Shaping an antibody interface against a DUF4258 protein

Our target is a DUF4258 domain-containing protein from Sphingobacteriaceae: MDFIFSNHALQQINLRNISSKTVERIMENTDQILKQENKLIYQSLIRGDDKDYLIRIFVNHLVDPAVIITAYKTSKINKYL

Our starting binder is this antibody Fv: VH: DVQLQESGPSLVKPSQTLSLTCSVTGDSGRMTFWSWIRKFPGNRLEYMGYVNYLGGTNYNPSLKSRISITRDTSKNQYYLDLNSVTTEDTATYYCANLYKGYWGQGTLVTVSA VL: DIVLTQSPATLSVTPGNSVSLSCRASQSIDGMIHWYQQKSHESPRLLIKYLFHRASGIPSRFRGRGRGTRFRLSINSVETEDFGMYFCQQSNNYPFTFGGGTKLEIK

HC and LC mark the binder's heavy and light chain residues, numbered sequentially along each chain. The heavy chain starts over target residues 29 to 33, L45 and the terminal L81, while the light chain covers target M1, K35, L40 and the loop from H61 to D64. Nothing here is measured; all structures and binding effects are computed.

We begin with HC M31Y/LC D30Y, where we'd expect binding on par with the starting design's. HC Y31 extends the methionine's contacts to target I77 and L81, while LC Y30 trades a salt bridge with target K35 for a backbone hydrogen bond to target H61. Gain and loss may cancel, and the starting design remains the current lead.

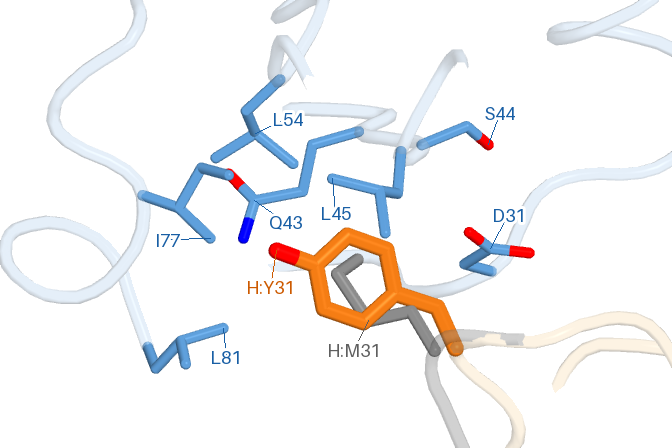
HC M31Y, old side chain gray and new orange, with target residues including D31, L45, I77 and L81 in blue. Each close-up shows one of several predicted models, with close polar atoms joined by dashes; some don't hold up in repeat predictions, and the text doesn't count them.

After HC R30T/Y99F, predicted affinity is about the same, so we keep neither. HC T30 gives up a salt bridge to target D52. HC F99 still lies against target Q32 and I33, suggesting that the hydroxyl is dispensable here.

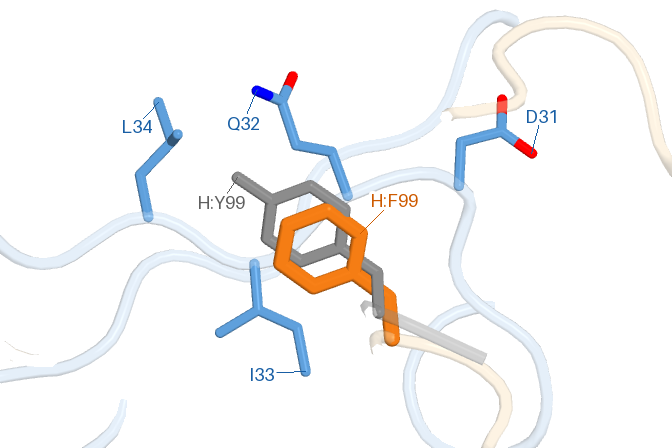
HC Y99F beside target D31, Q32, I33 and L34.

Should the binder carry HC F33H, its modelled affinity holds roughly steady. Histidine preserves the ring's contact with target Q32 and adds a hydrogen bond, perhaps only repaying the cost of shedding water. The phenylalanine stays.

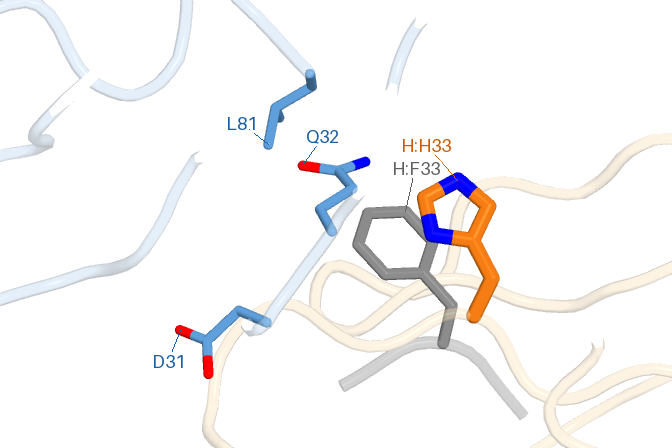
HC F33H with target D31, Q32 and L81.

The computed verdict on HC Y53L/LC N93S is improved binding, making this candidate the current lead. HC L53 keeps the tyrosine's contact with target L81 and adds target L45, a plausible hydrophobic fit, although HC R30 loses its salt bridge. LC residue 93 makes no lasting contact either way, but we can't apportion credit.

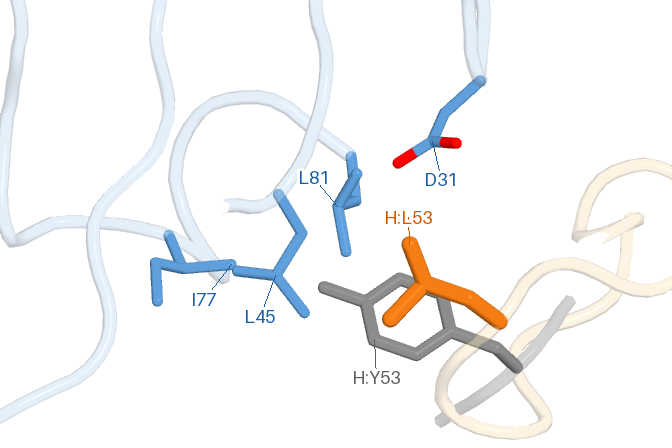
HC Y53L among target D31, L45, I77 and L81.

For HC T32V/LC N92E, predicted binding is much lower, and we drop the pair. LC E92 turns a hydrogen bond with target K35 into a salt bridge, but the binder shifts. HC residue 32 moves from target D31 to L45 and L81, and HC Y99 loses target I33, which may outweigh the new charge pair.

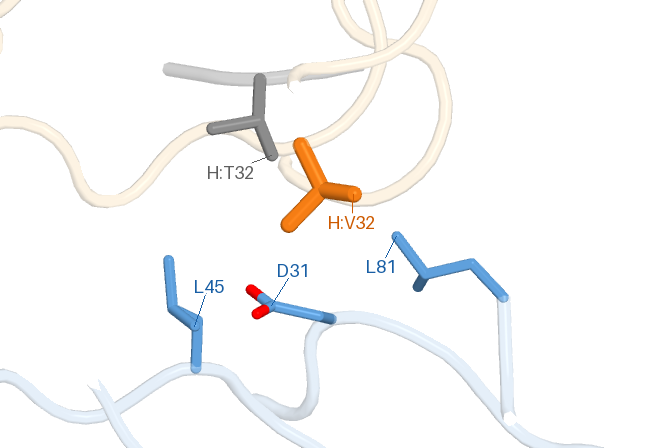
HC T32V near target D31, L45 and L81, with the old binder laid onto the new pose.

If the binder takes on HC T32V/HC G56K/LC K49M, we predict enhanced engagement, and all three carry forward. Where glycine offered no contact, HC K56 hydrogen-bonds to the backbone of target N78 and L81, a plausible source of the gain. HC V32 and LC M49 retain target D31 and M1, respectively. So the valine is tolerated here, casting suspicion on LC N92E in the previous candidate.

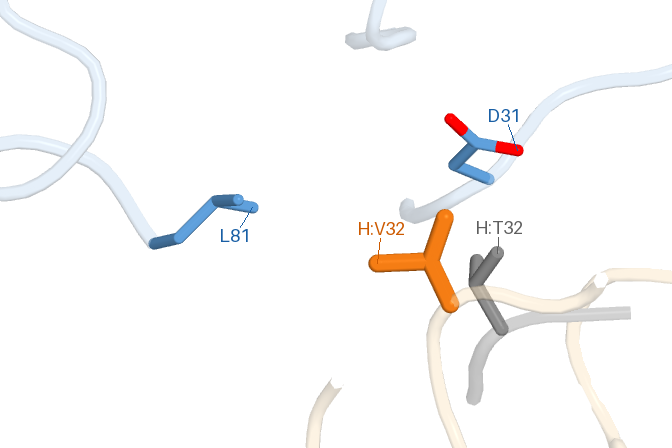
HC T32V with target D31 and L81.

For the LC F96W variant, we'd expect stronger binding than the current lead's, so we keep it. Neither ring steadily touches the target, and some contacts elsewhere disappear. The contacts don't explain this gain.

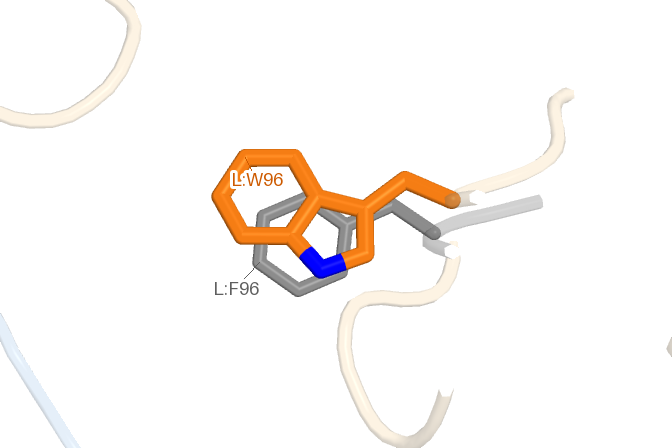
LC F96W, with no target residue close enough to draw.

After HC K100A/LC Y50M, modelled affinity is far lower, and the lead stands. HC A100 bonds to target N29 and T30 through its backbone but cannot replace lysine's salt bridge to target D31. LC M50 keeps target I33 and L40 while losing target M1. Either loss could matter.

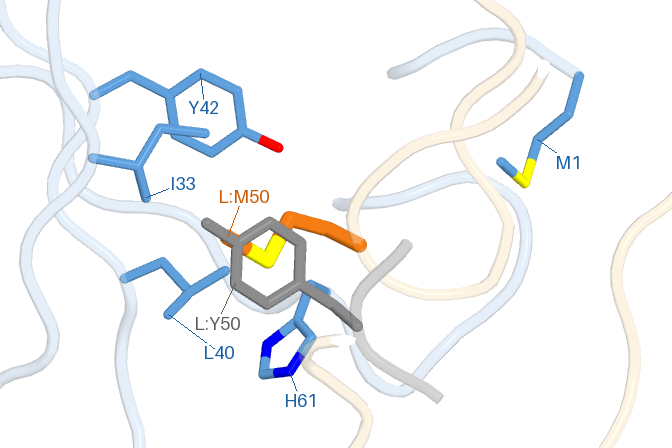
LC Y50M among target M1, I33, L40, Y42 and H61.

Should the binder carry HC N52R/LC H53N, its predicted affinity falls sharply, so we discard both. The bulkier HC R52 loses a hydrogen bond to the backbone of target L81. LC N53 still meets target M1 but loses target A66 and the bond to target H61's backbone. The binder shifts, perhaps because both chains lose an anchor.

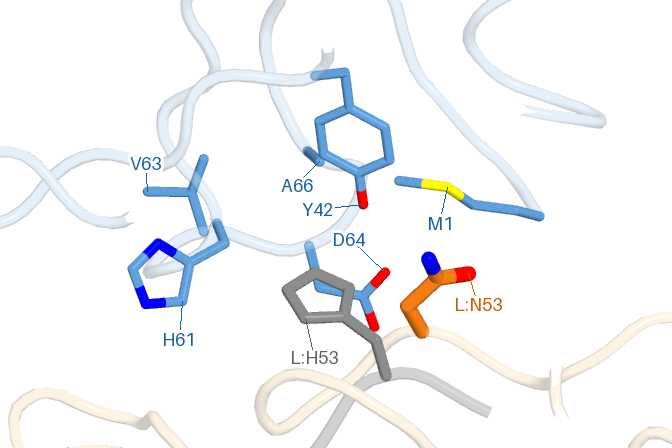
LC H53N with target M1, H61, V63, D64 and A66.

The computed verdict on HC L53R/LC D30F/LC Y50L is much weaker binding, and none is kept. HC R53 gains a salt bridge to target D31, while LC F30 forfeits one to target K35. LC L50 exchanges target I33 for H61. Both replacements of LC Y50 lose part of its patch, hinting that the ring's breadth matters, though neither is tested alone.

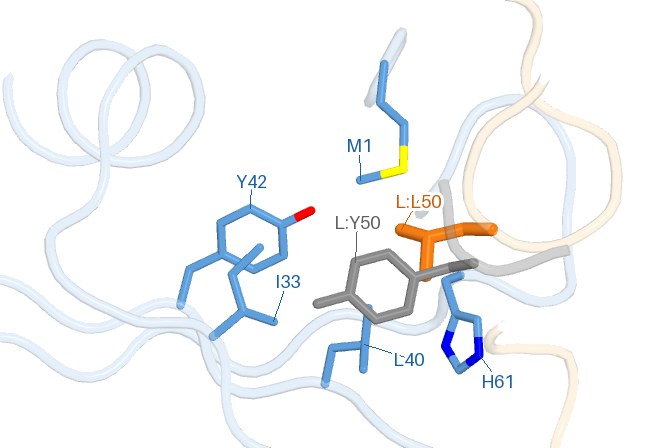
LC Y50L among target M1, I33, L40, Y42 and H61.

For LC A55V, predicted binding is essentially steady. Neither side chain makes a persistent target contact, so the extra bulk seems to have nothing to grip. We stay with alanine.

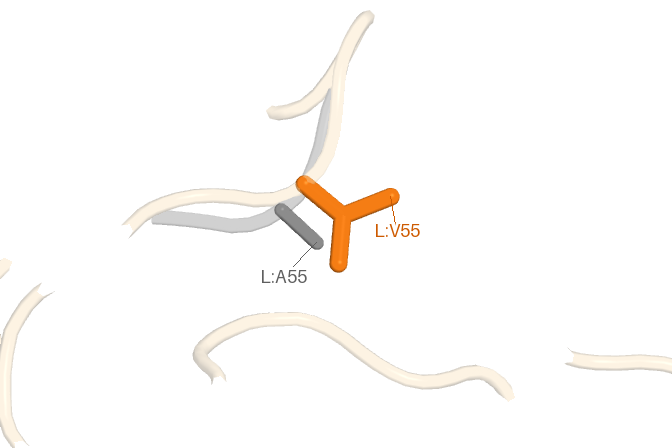
LC A55V, with no target residue within drawing range.

If the binder takes on HC G101D/LC M32Y, we expect enhanced engagement, and this becomes the current lead. LC Y32 gives up methionine's contact with target L40 but stays against target K35, whose long hydrocarbon stem can suit a ring. That lysine loses its salt bridge with LC D30 and gains a bond to the backbone of LC N92. HC residue 101 stays off the target, so any contribution is probably indirect.

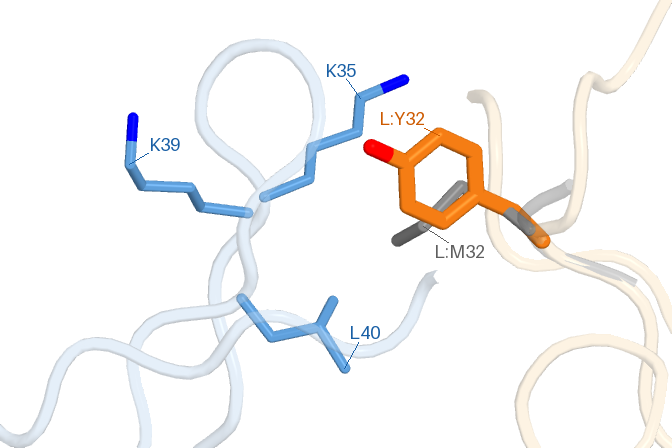
LC M32Y beside target K35, K39 and L40.

For HC K56N/LC G31S, we'd expect binding on par with the current lead's, and the lead stays. The shorter HC N56 loses the hydrogen bonds to target N78 and L81, while LC S31 adds one to target H61, possibly compensating.

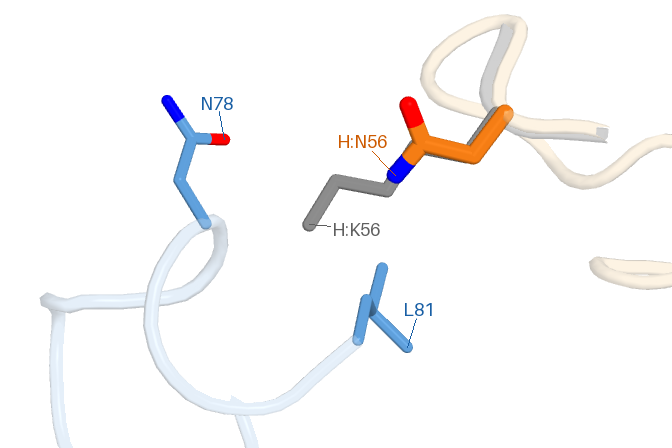
HC K56N with target N78 and L81.

After LC Y32K/F52L, computed affinity is far lower, so neither is retained. LC K32 still touches target K35, now bringing like charges together. LC L52 merely grazes target L62, where phenylalanine covered target L62, V63 and D64. Repulsion and lost coverage may both contribute.

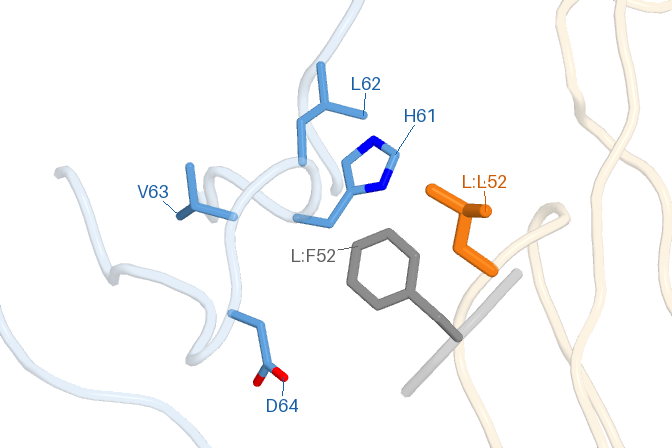
LC F52L beside target H61, L62, V63 and D64.

Should the binder carry HC K100R/LC Y32S/LC R54V, its predicted affinity drops steeply, and we keep the lead. HC R100 preserves lysine's bonds to target N29, T30 and D31, and LC residue 54 remains peripheral. The small LC S32 only brushes target K35, which also loses its bond to the LC N92 backbone. That makes serine the likeliest cause, though unproven.

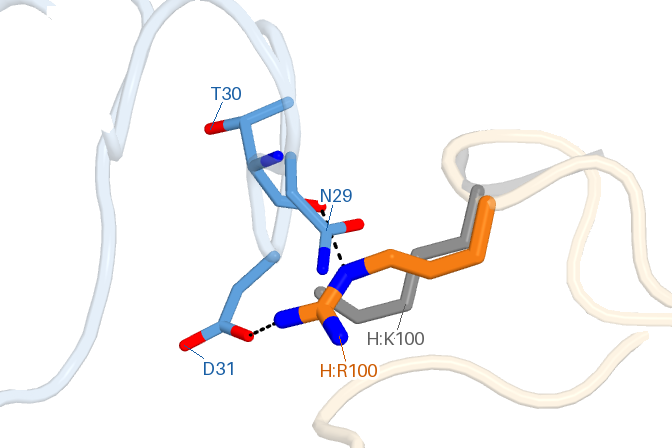
HC K100R with target N29, T30 and D31.

The modelled verdict on HC L54M/K100N is weaker binding, so we pass. HC M54 loosens leucine's contact with target N78 and L81. HC N100 keeps hydrogen bonds to target N29 and T30 but, like alanine, lacks the salt bridge to target D31, again suggesting that the charge helps.

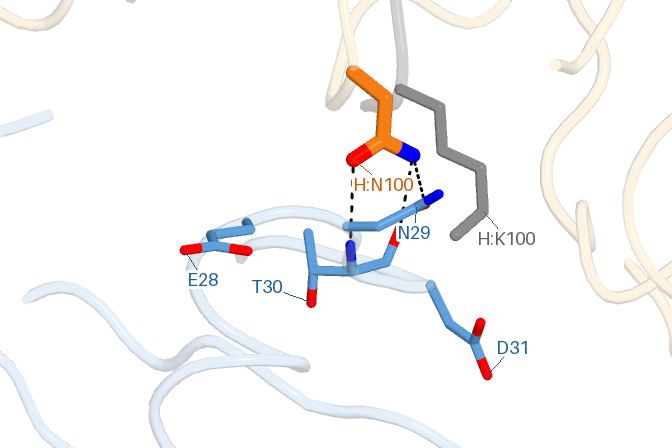
HC K100N with target E28, N29, T30 and D31.

For HC R30I/N52Y/K56W, predicted binding is much lower, and the lead is unchanged. HC I30 gains contact with target L45 and R47, and HC Y52 settles against target L81. However, HC W56 loses lysine's hydrogen bonds, and HC V32 and HC L54 release target L81 and N78, respectively. The added hydrophobic contact apparently cannot compensate.

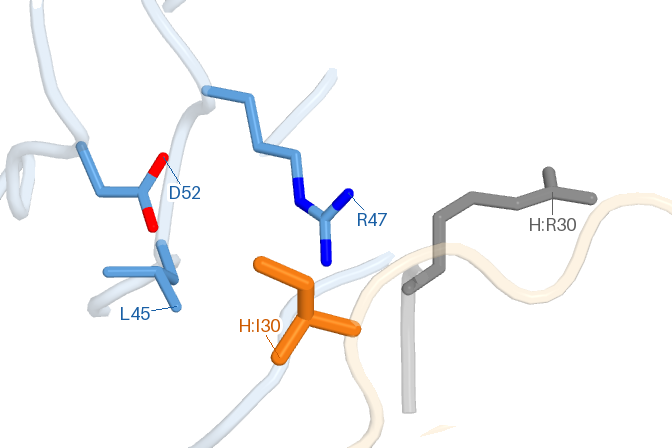
HC R30I near target L45, R47 and D52, with the old binder laid onto the new pose.

Our best design therefore carries HC T32V/Y53L/G56K/G101D and LC M32Y/K49M/N93S/F96W. It has a confidently modelled interface and is predicted to bind far better than the start: VH: DVQLQESGPSLVKPSQTLSLTCSVTGDSGRMVFWSWIRKFPGNRLEYMGYVNLLGKTNYNPSLKSRISITRDTSKNQYYLDLNSVTTEDTATYYCANLYKDYWGQGTLVTVSA VL: DIVLTQSPATLSVTPGNSVSLSCRASQSIDGYIHWYQQKSHESPRLLIMYLFHRASGIPSRFRGRGRGTRFRLSINSVETEDFGMYFCQQSNSYPWTFGGGTKLEIK

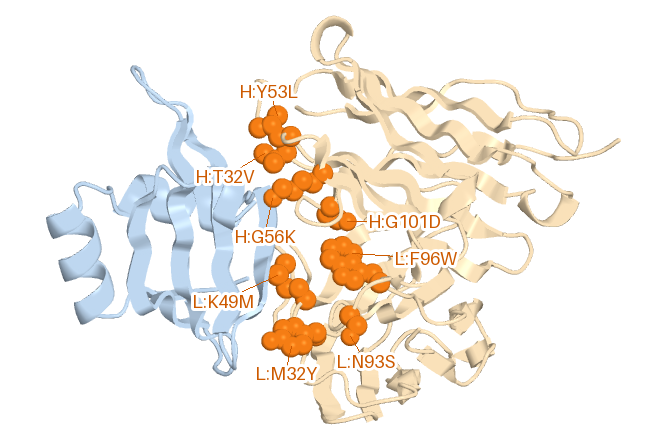
The final complex, target pale blue and binder pale orange, with side chains that differ from the start as orange spheres.

So what does this target want? On the heavy chain, the predictions favor a positive charge at HC 100 for target D31, and rings at HC 33 and HC 99 around target Q32. Near target N78 and L81, they favor aliphatic side chains at HC 32, 53 and 54, with a long hydrogen-bond donor at HC 56.

On the light chain, they favor aromatics at LC 32 against target K35, at LC 50 over target I33 and L40, and at LC 52 across target L62 to D64. LC H53 and LC N92 supply hydrogen bonds to target H61 and K35, and LC W96 helps without steady contact.

Since most mutations come in groups, these preferences are largely inferences. Still, the predictions argue against shrinking those light chain rings, neutralizing HC 100, crowding HC 52 and HC 56 with bulky residues, or accepting a new salt bridge at the expense of the existing fit.